User: The target is N-acyl-D-glucosamine 2-epimerase from an uncultured bacterium.

Target sequence: MEGFKKELEDNILSFWIDKMQDNTYGGFYGQIDGNDVLHPEANKGAILNARILWTFSSAYRILKNPEYLAMARRAYDYIVTYFIDKEYGGVYWELDCKGNPVNTKKQTYVQGFMLYGFSEFYRATGEEQALNLAKDFFYLIEKCHDDILGGYLEAYTRDWKPIEDMRLSDKDANEKKQ

Starting minibinder: ERELTAEEVRRRFREAGGGDPEAFPELLEELREQVDEEDSELIEVFLFAIMMQFDNGNFFFFR

Modelled complex:
């Protein structure tokens, strides 16, 4: 366990704290490449930001380092400000480096990652707003399952209409991959 | 019998190019077998943190 804790704290989390904060446009940078070269102009993805929120919230709850809470809050604030669609709910798939939506697609499983992220932030902080946001994501996902189309639709337009592009994999690639 | 170490877990994710989401449940179970239940939450945080570095879910983050 000391090896995992040391690797987590001294390598992984410290790298995100020291190197991946976007001090120009907020939040965290969206990409570092295989040669450890930062790409500050890269787009920012919803899945990664949900994982940053979850990971630092959980790390703070377990390890009690206040820097982890600060990072979780940075991710929380960025998601609320830029990823959440204030008109139609849910989160956009992809933003540019400045926080502008460039792919407004609504992916069901991304909303699930946000549900887990905001729930963990609530567990770490007790802040009721985080719980209310988690509930919003929960009900949004439930609406996707209760839609007349059934429970396996993976993607929607910004205003929550099913995407009918029929370049689907056999029977739903996400279901088969699980 | 070999134990999984932090270095080995990191190597397995790097070799997969960070793009094999099916590796996560198997590694989590293997790691949980090596630790007490009280450390199980730390292991989960560790795996999520690893996935931040290699996960290709929304963007390629390759290290």
């Amino acid at each position: 366990m000391e090896g995992f804790k040391k690797e987590l704290e001294d390598n992984i989390l410290s790298f995100w704290i020291d190197k991946m904060q976007d001090n120009t446009y907020g939040g965290f940078y969206g990409q570092i490449d295989g040669n450890d070269v930062l790409h500050p102009e890269a787009n920012k993805g919803a899945i990664l930001n949900a994982r940053i929120l979850w990971t630092f919230s959980s790390a703070y709850r377990i390890l009690k380092n206040p820097e982890y809470l600060a990072m979780a809050r940075r991710a929380y604030d960025y998601i609320v400000t830029y990823f959440i669609d204030k008109e139609y709910g849910g989160v956009y798939w992809e933003l540019d480096c400045k926080g502008n939506p460039v792919n407004t697609k609504k992916q069901t499983y991304v909303q699930g990652f946000m549900l887990y992220g905001f729930s963990e932030f609530y567990r770490a902080t007790g802040e009721e707003q985080a719980l209310n946001l988690a509930k919003d994501f929960f009900y949004l996902i439930e609406k996707c399952h209760d839609d007349i189309l059934g429970g396996y639709l993976e993607a929607y337009t910004r205003d929550w209409k099913p995407i009918e592009d029929m370049r689907l994999s056999d029977k739903d690639a996400n279901e088969k991959k699980q | 019998e070999r134990e999984l170490t932090a270095e080995e877990v990191r190597r397995r994710f790097r070799e997969a190019g960070g793009g094999d989401p099916e590796a996560f449940p198997e590694l989590l179970e293997e790691l949980r077998e090596q630790v007490d239940e009280e450390d199980s939450e730390l292991i989960e945080v560790f795996l999520f943190a690893i996935m931040m570095q290699f996960d290709n879910g929304n963007f390629f983050f390759f290290r």

Reply: None of these binders has been made or assayed, so every structure and outcome here is a prediction.

User: What does R10H/A49Y/M51R do to the binder?

Reply: It is predicted to destabilize the complex severely, and no reliable pose emerges. In the parent sequence, R10 forms a salt bridge with target E7, A49 sits against target I12, and M51 lies along target R51. Histidine may lose the bridge, tyrosine may crowd I12, and arginine would face another positive charge. Any of these could contribute.

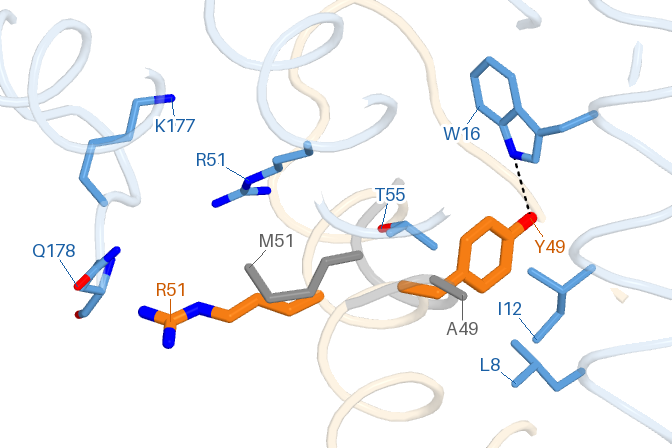
A49Y and M51R near target I12 and R51, with old side chains gray, new ones orange and target residues blue. These views use one predicted model apiece and draw its polar contacts as dashes; the text goes by what most predictions agree on, which may be fewer bonds.

User: How about E41N/F46H/F62T?

Reply: Predicted affinity falls, and the binder's placement becomes uncertain. Binder E41 pairs with target R61 and R123, while F46 nestles among target F4, E7, L8 and I12. Removing the charge and making the ring more polar could each be costly. Binder F62 has no consistent contact to lose.

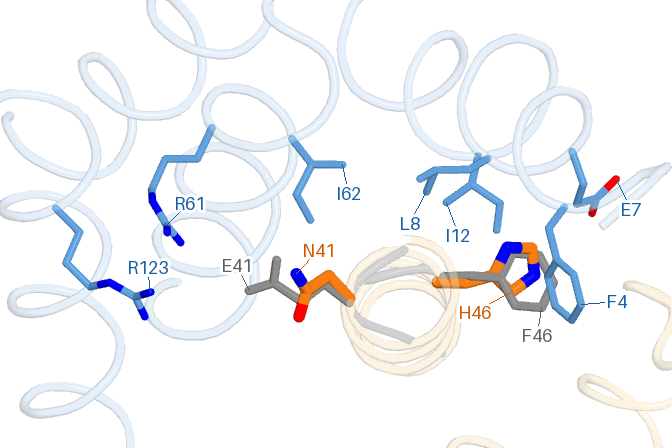
F46H and E41N with target F4, L8, I12, R61 and R123.

User: And V45T/N58R/F61V?

Reply: Predicted affinity is about the same, so the parent sequence stays. The pose shifts. Threonine, shaped much like valine, hydrogen-bonds to target S58 and stays against A59, but gives up L8 and W54. Binder R58 finds no lasting partner, whereas N58 bonded to the backbone of target A46 and W93. Binder V61 only grazes target I32 and G34.

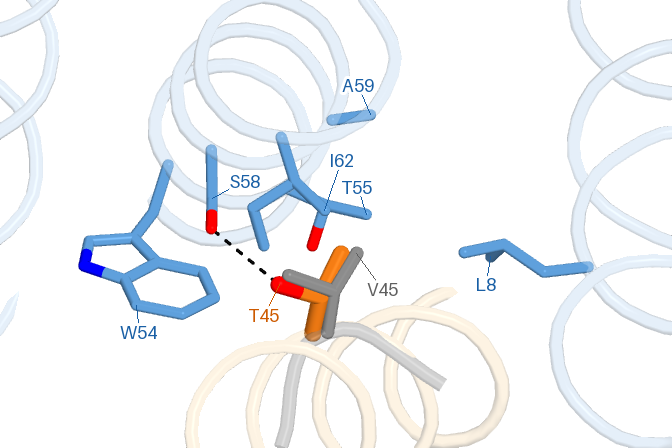
V45T among target L8, W54, S58 and A59.

User: What happens with L42Q/I43W/A49V/M51E?

Reply: This candidate is a poorer predicted binder, without a trustworthy pose. Binder L42 and I43 normally cover target M1 and its neighbors, where glutamine may be too polar and tryptophan too large. Valine adds bulk beside target I12. Glutamate could in principle pair with target R51, but any benefit is hidden in the combination.

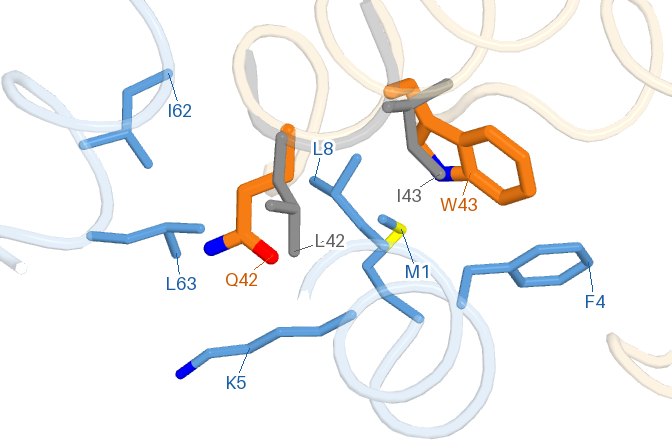
L42Q and I43W near target M1, F4, K5 and L63.

User: What about F48Q alone?

Reply: It is expected to make little difference and is not kept. Glutamine rests against target W54, as phenylalanine does, and adds a hydrogen bond to target R51, while binder Q53 loses touch with target I12. An aromatic ring seems unnecessary here.

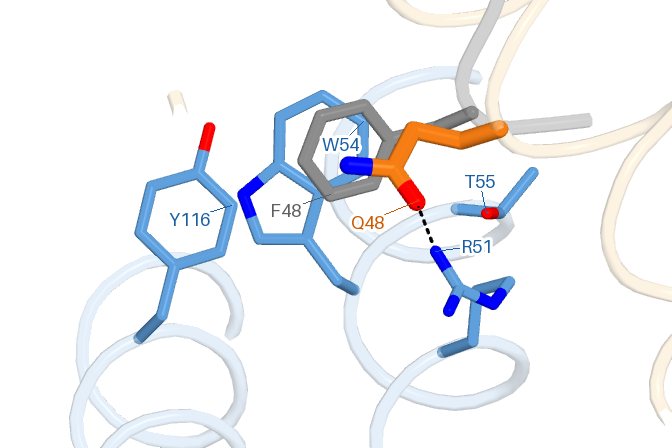
F48Q beside target R51 and W54.

User: How does V45N fare?

Reply: Predicted affinity holds level, leaving the parent sequence unchanged. Asparagine keeps target L8, S58 and A59, and trades W54 for I62. Elsewhere, binder F60 reaches target W16, M20 and G30, while binder F46 and M52 lose target L8 and L48, respectively. Position 45 appears to tolerate a small polar residue.

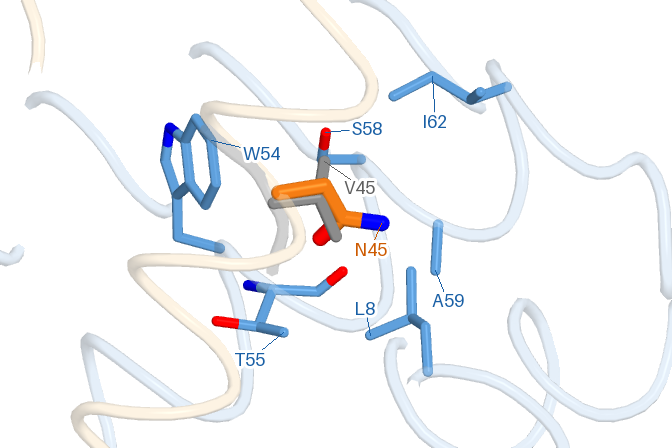
V45N with target L8, W54, S58, A59 and I62.

User: What comes of R10Y/V45T/N58R/F61T?

Reply: This candidate is neither a better nor a poorer predicted binder, and is set aside. In a shifted pose, binder T45 again hydrogen-bonds to target S58. Binder Y10 merely brushes target E7 and I12 in place of the salt bridge, and neither R58 nor T61 engages the target consistently. Gains and losses may cancel.

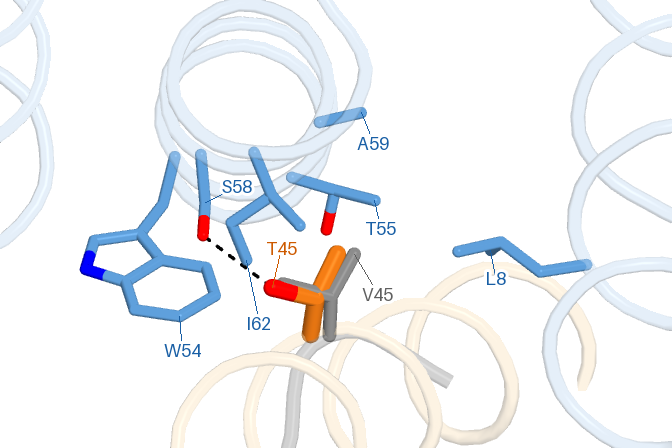
V45T near target L8, S58 and A59.

User: And A6F/D39L/R63A?

Reply: These replacements are expected to hurt, and the docked arrangement is doubtful. Binder A6 lies against target F4 and E7, where a phenyl ring may not fit. Binder D39 touches target M1, and binder R63 has no regular partner. Crowding at position 6 is plausible but not isolated.

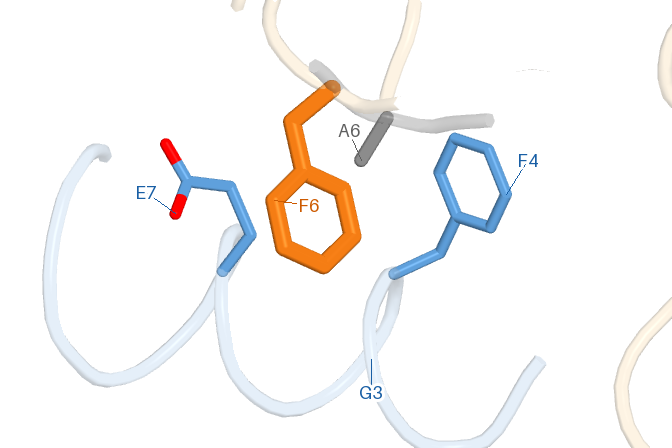
A6F next to target G3, F4 and E7.

User: What does E41D/N56A/N58R do?

Reply: It is predicted to stabilize the complex and becomes the parent sequence. The pose shifts, and binder R58 leaves the spot N58 held by target W93. It now forms a salt bridge with target D36, hydrogen-bonds to the backbone of N11, and lies against F15 and I32. Binder A56, unlike the unengaged asparagine, meets target W16 and L48 and makes a backbone hydrogen bond with I32. Binder D41 keeps the bridge to target R61 but not R123.

Binder M52 also exchanges target L48 and R51 for F56, and binder Q53 bonds to target W16. Since N58R found no partner in earlier candidates, it probably depends on its companions, perhaps with the small A56 letting the loop settle.

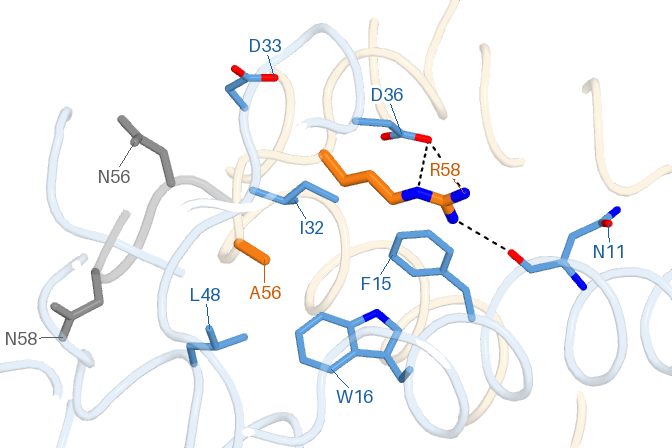
N58R and N56A near target N11, F15, W16, I32 and D36, with the old binder laid onto the new pose.

User: What about R10Y/V45T/Q53S/R63Q on that sequence?

Reply: Predicted affinity rises, and all these replacements carry forward. Binder Y10 swaps a salt bridge for a hydrogen bond and side-chain contact with target E7. Binder T45 bonds to target S58 and touches A59 and I62, losing L8 and W54. Binder S53 preserves the hydrogen bond to target W16 with a shorter side chain, letting go of I12, while Q63, like the arginine it replaces, has no persistent contact. R10Y and V45T appeared earlier without a net gain, so the new pose or the other replacements may matter.

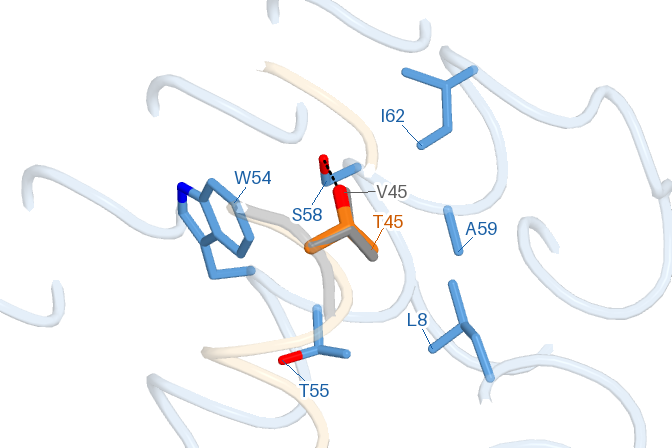
V45T beside target S58, A59 and I62.

User: How does F60L compare?

Reply: It is a better predicted binder and takes over as the parent sequence. Both side chains lean on target I12, so that contact alone does not explain the gain. Backbone hydrogen bonds appear from binder G57 to target G34 and from binder G19 to target R51, although binder F46 loses target E7 and binder M52 loses target R51. The smaller leucine may let the loop seat more comfortably.

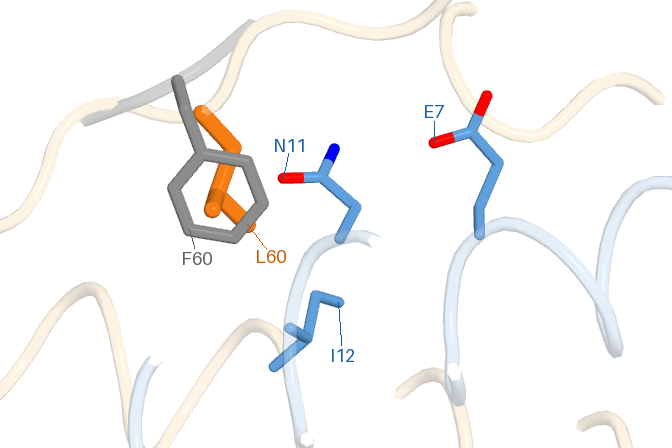
F60L with target E7, N11 and I12.

User: And E15A?

Reply: No real change in affinity is predicted, so the parent sequence stands. Neither residue at binder position 15 keeps contact with the target. The bond from binder G19 to target R51 disappears, apparently at little cost.

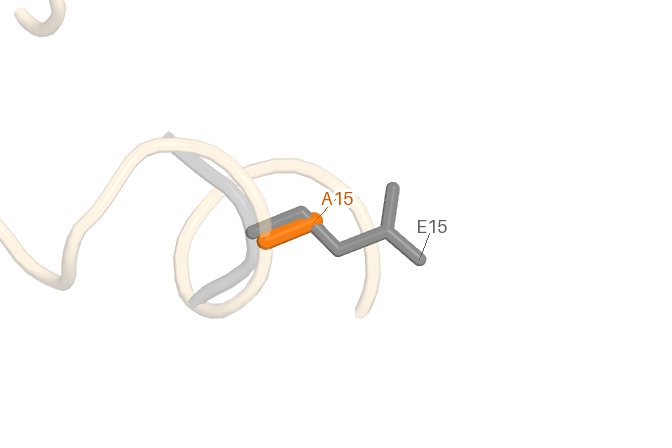
E15A, with no target residue close enough to draw.

User: What about I43M?

Reply: Its predicted effect is neutral, and I43 stays. Methionine covers target M1 and F4 just as isoleucine does, suggesting that either medium-sized hydrophobic side chain suits this patch.

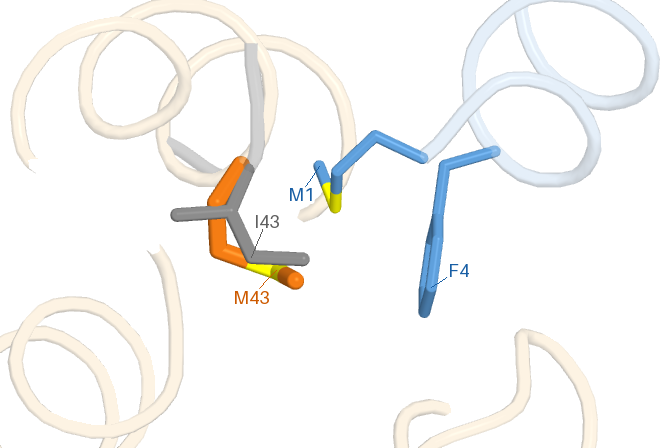
I43M against target M1 and F4.

User: How does F48M/I50V/M51V turn out?

Reply: The candidate is predicted to destabilize the complex, though the local contacts hardly show why. Binder M48 retains target W54 and adds R51, V51 still touches target R51, and V50 skims target I12 as I50 does. Elsewhere, binder L42 and T45 lose target I62, and the G19 bond goes. Valine favors helices less than methionine does, so the binder's own helix may suffer.

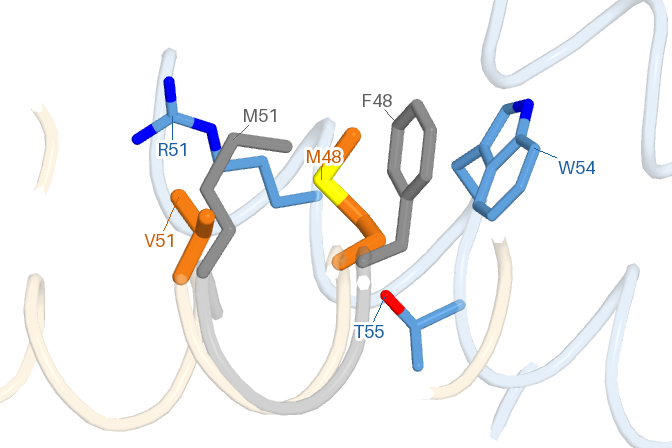
F48M and M51V near target R51, W54 and T55.

User: What does R58E do?

Reply: Predicted affinity falls sharply. Binder R58 bridges to target D36, bonds to the backbone of N11, and rests on F15 and I32. Glutamate makes only glancing contact with target I32, D33 and G34, and is probably repelled by the aspartates there. Binder G57 and L60 also lose target G34 and I12, respectively. This lone replacement suggests that the arginine anchors the loop.

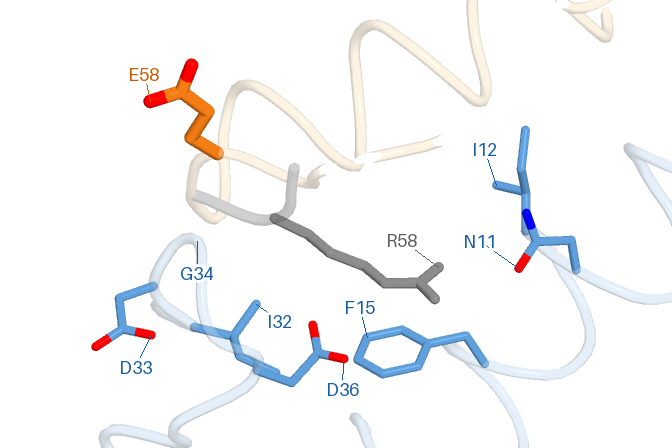
R58E near target N11, F15, I32, D33 and D36.

User: And F46M/A56G/R58K?

Reply: It is expected to hurt badly. Binder M46 keeps the phenylalanine's contacts with target F4, L8 and I12 and adds E7, but neither G56 nor K58 holds on to the target. Glycine removes the methyl group against target W16 and adds flexibility, while lysine keeps the charge without arginine's flat, hydrogen-bonding head. The lost contacts point to these two positions, without separating their effects.

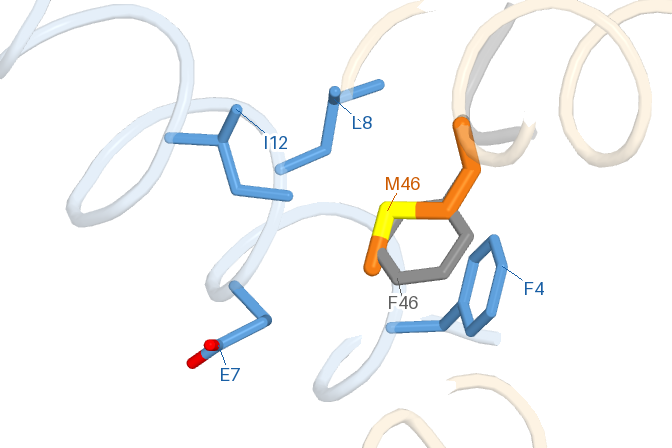
F46M among target F4, E7, L8 and I12.

User: What happens with L42Y/I43V/E44F/A49Y?

Reply: This is a far poorer predicted binder, with no dependable pose. In the parent sequence, L42 fits against target M1, K5 and I62, I43 against target M1 and F4, E44 against target W54, and A49 against target I12. The added rings may overfill this helix face. Every candidate that enlarges A49 loses a reliable pose, though always alongside other replacements.

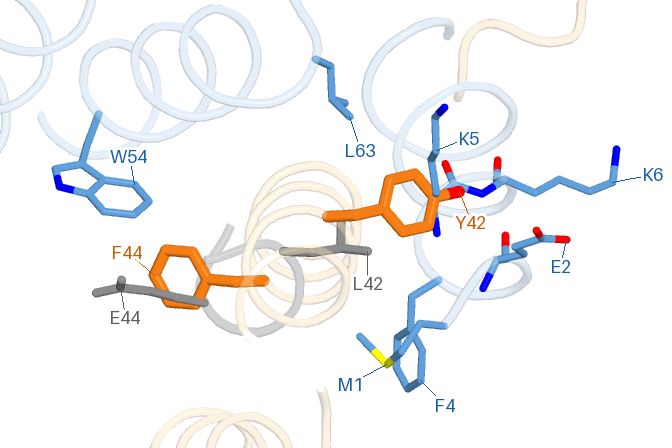
L42Y and E44F near target M1, K5, W54 and L63, with the variant laid onto the earlier design's pose.

User: Which design is best overall, and what does this target want?

Reply: The best carries R10Y/E41D/V45T/Q53S/N56A/N58R/F60L/R63Q. It is a far better predicted binder than the start, with a confidently modelled interface.

Final sequence: ERELTAEEVYRRFREAGGGDPEAFPELLEELREQVDEEDSDLIETFLFAIMMSFDAGRFLFFQ

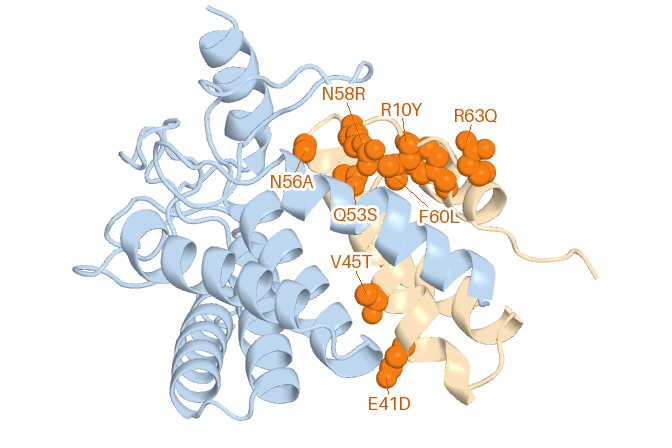
The whole final complex, with the target pale blue, the binder pale orange and the side chains that differ from the start as orange spheres.

The predictions favor a helix with a mostly hydrophobic face: binder L42, I43 and F46 cover target M1, F4, L8 and I12, and binder M52 meets target W16, I52 and F56. Alanine seems to suit the close approaches at binder positions 6, 49 and 56. Polar groups complete the fit, with binder D41 and D55 pairing with target R61 and R51, and the hydroxyls of binder T45 and S53 bonding to target S58 and W16.

In the loop that follows, the single replacements give the clearest guidance: arginine at binder position 58, facing target D36, and leucine rather than phenylalanine at 60, against target I12. Binder positions 15, 43, 45 and 48 tolerate the single replacements tried.

Above all, the predictions disfavor a negative charge at binder position 58. Less certainly, because these replacements come in groups, they argue against extra bulk at 6 or 49, polar or aromatic replacements for L42, losing the acid at 41, and combining glycine at 56 with lysine at 58.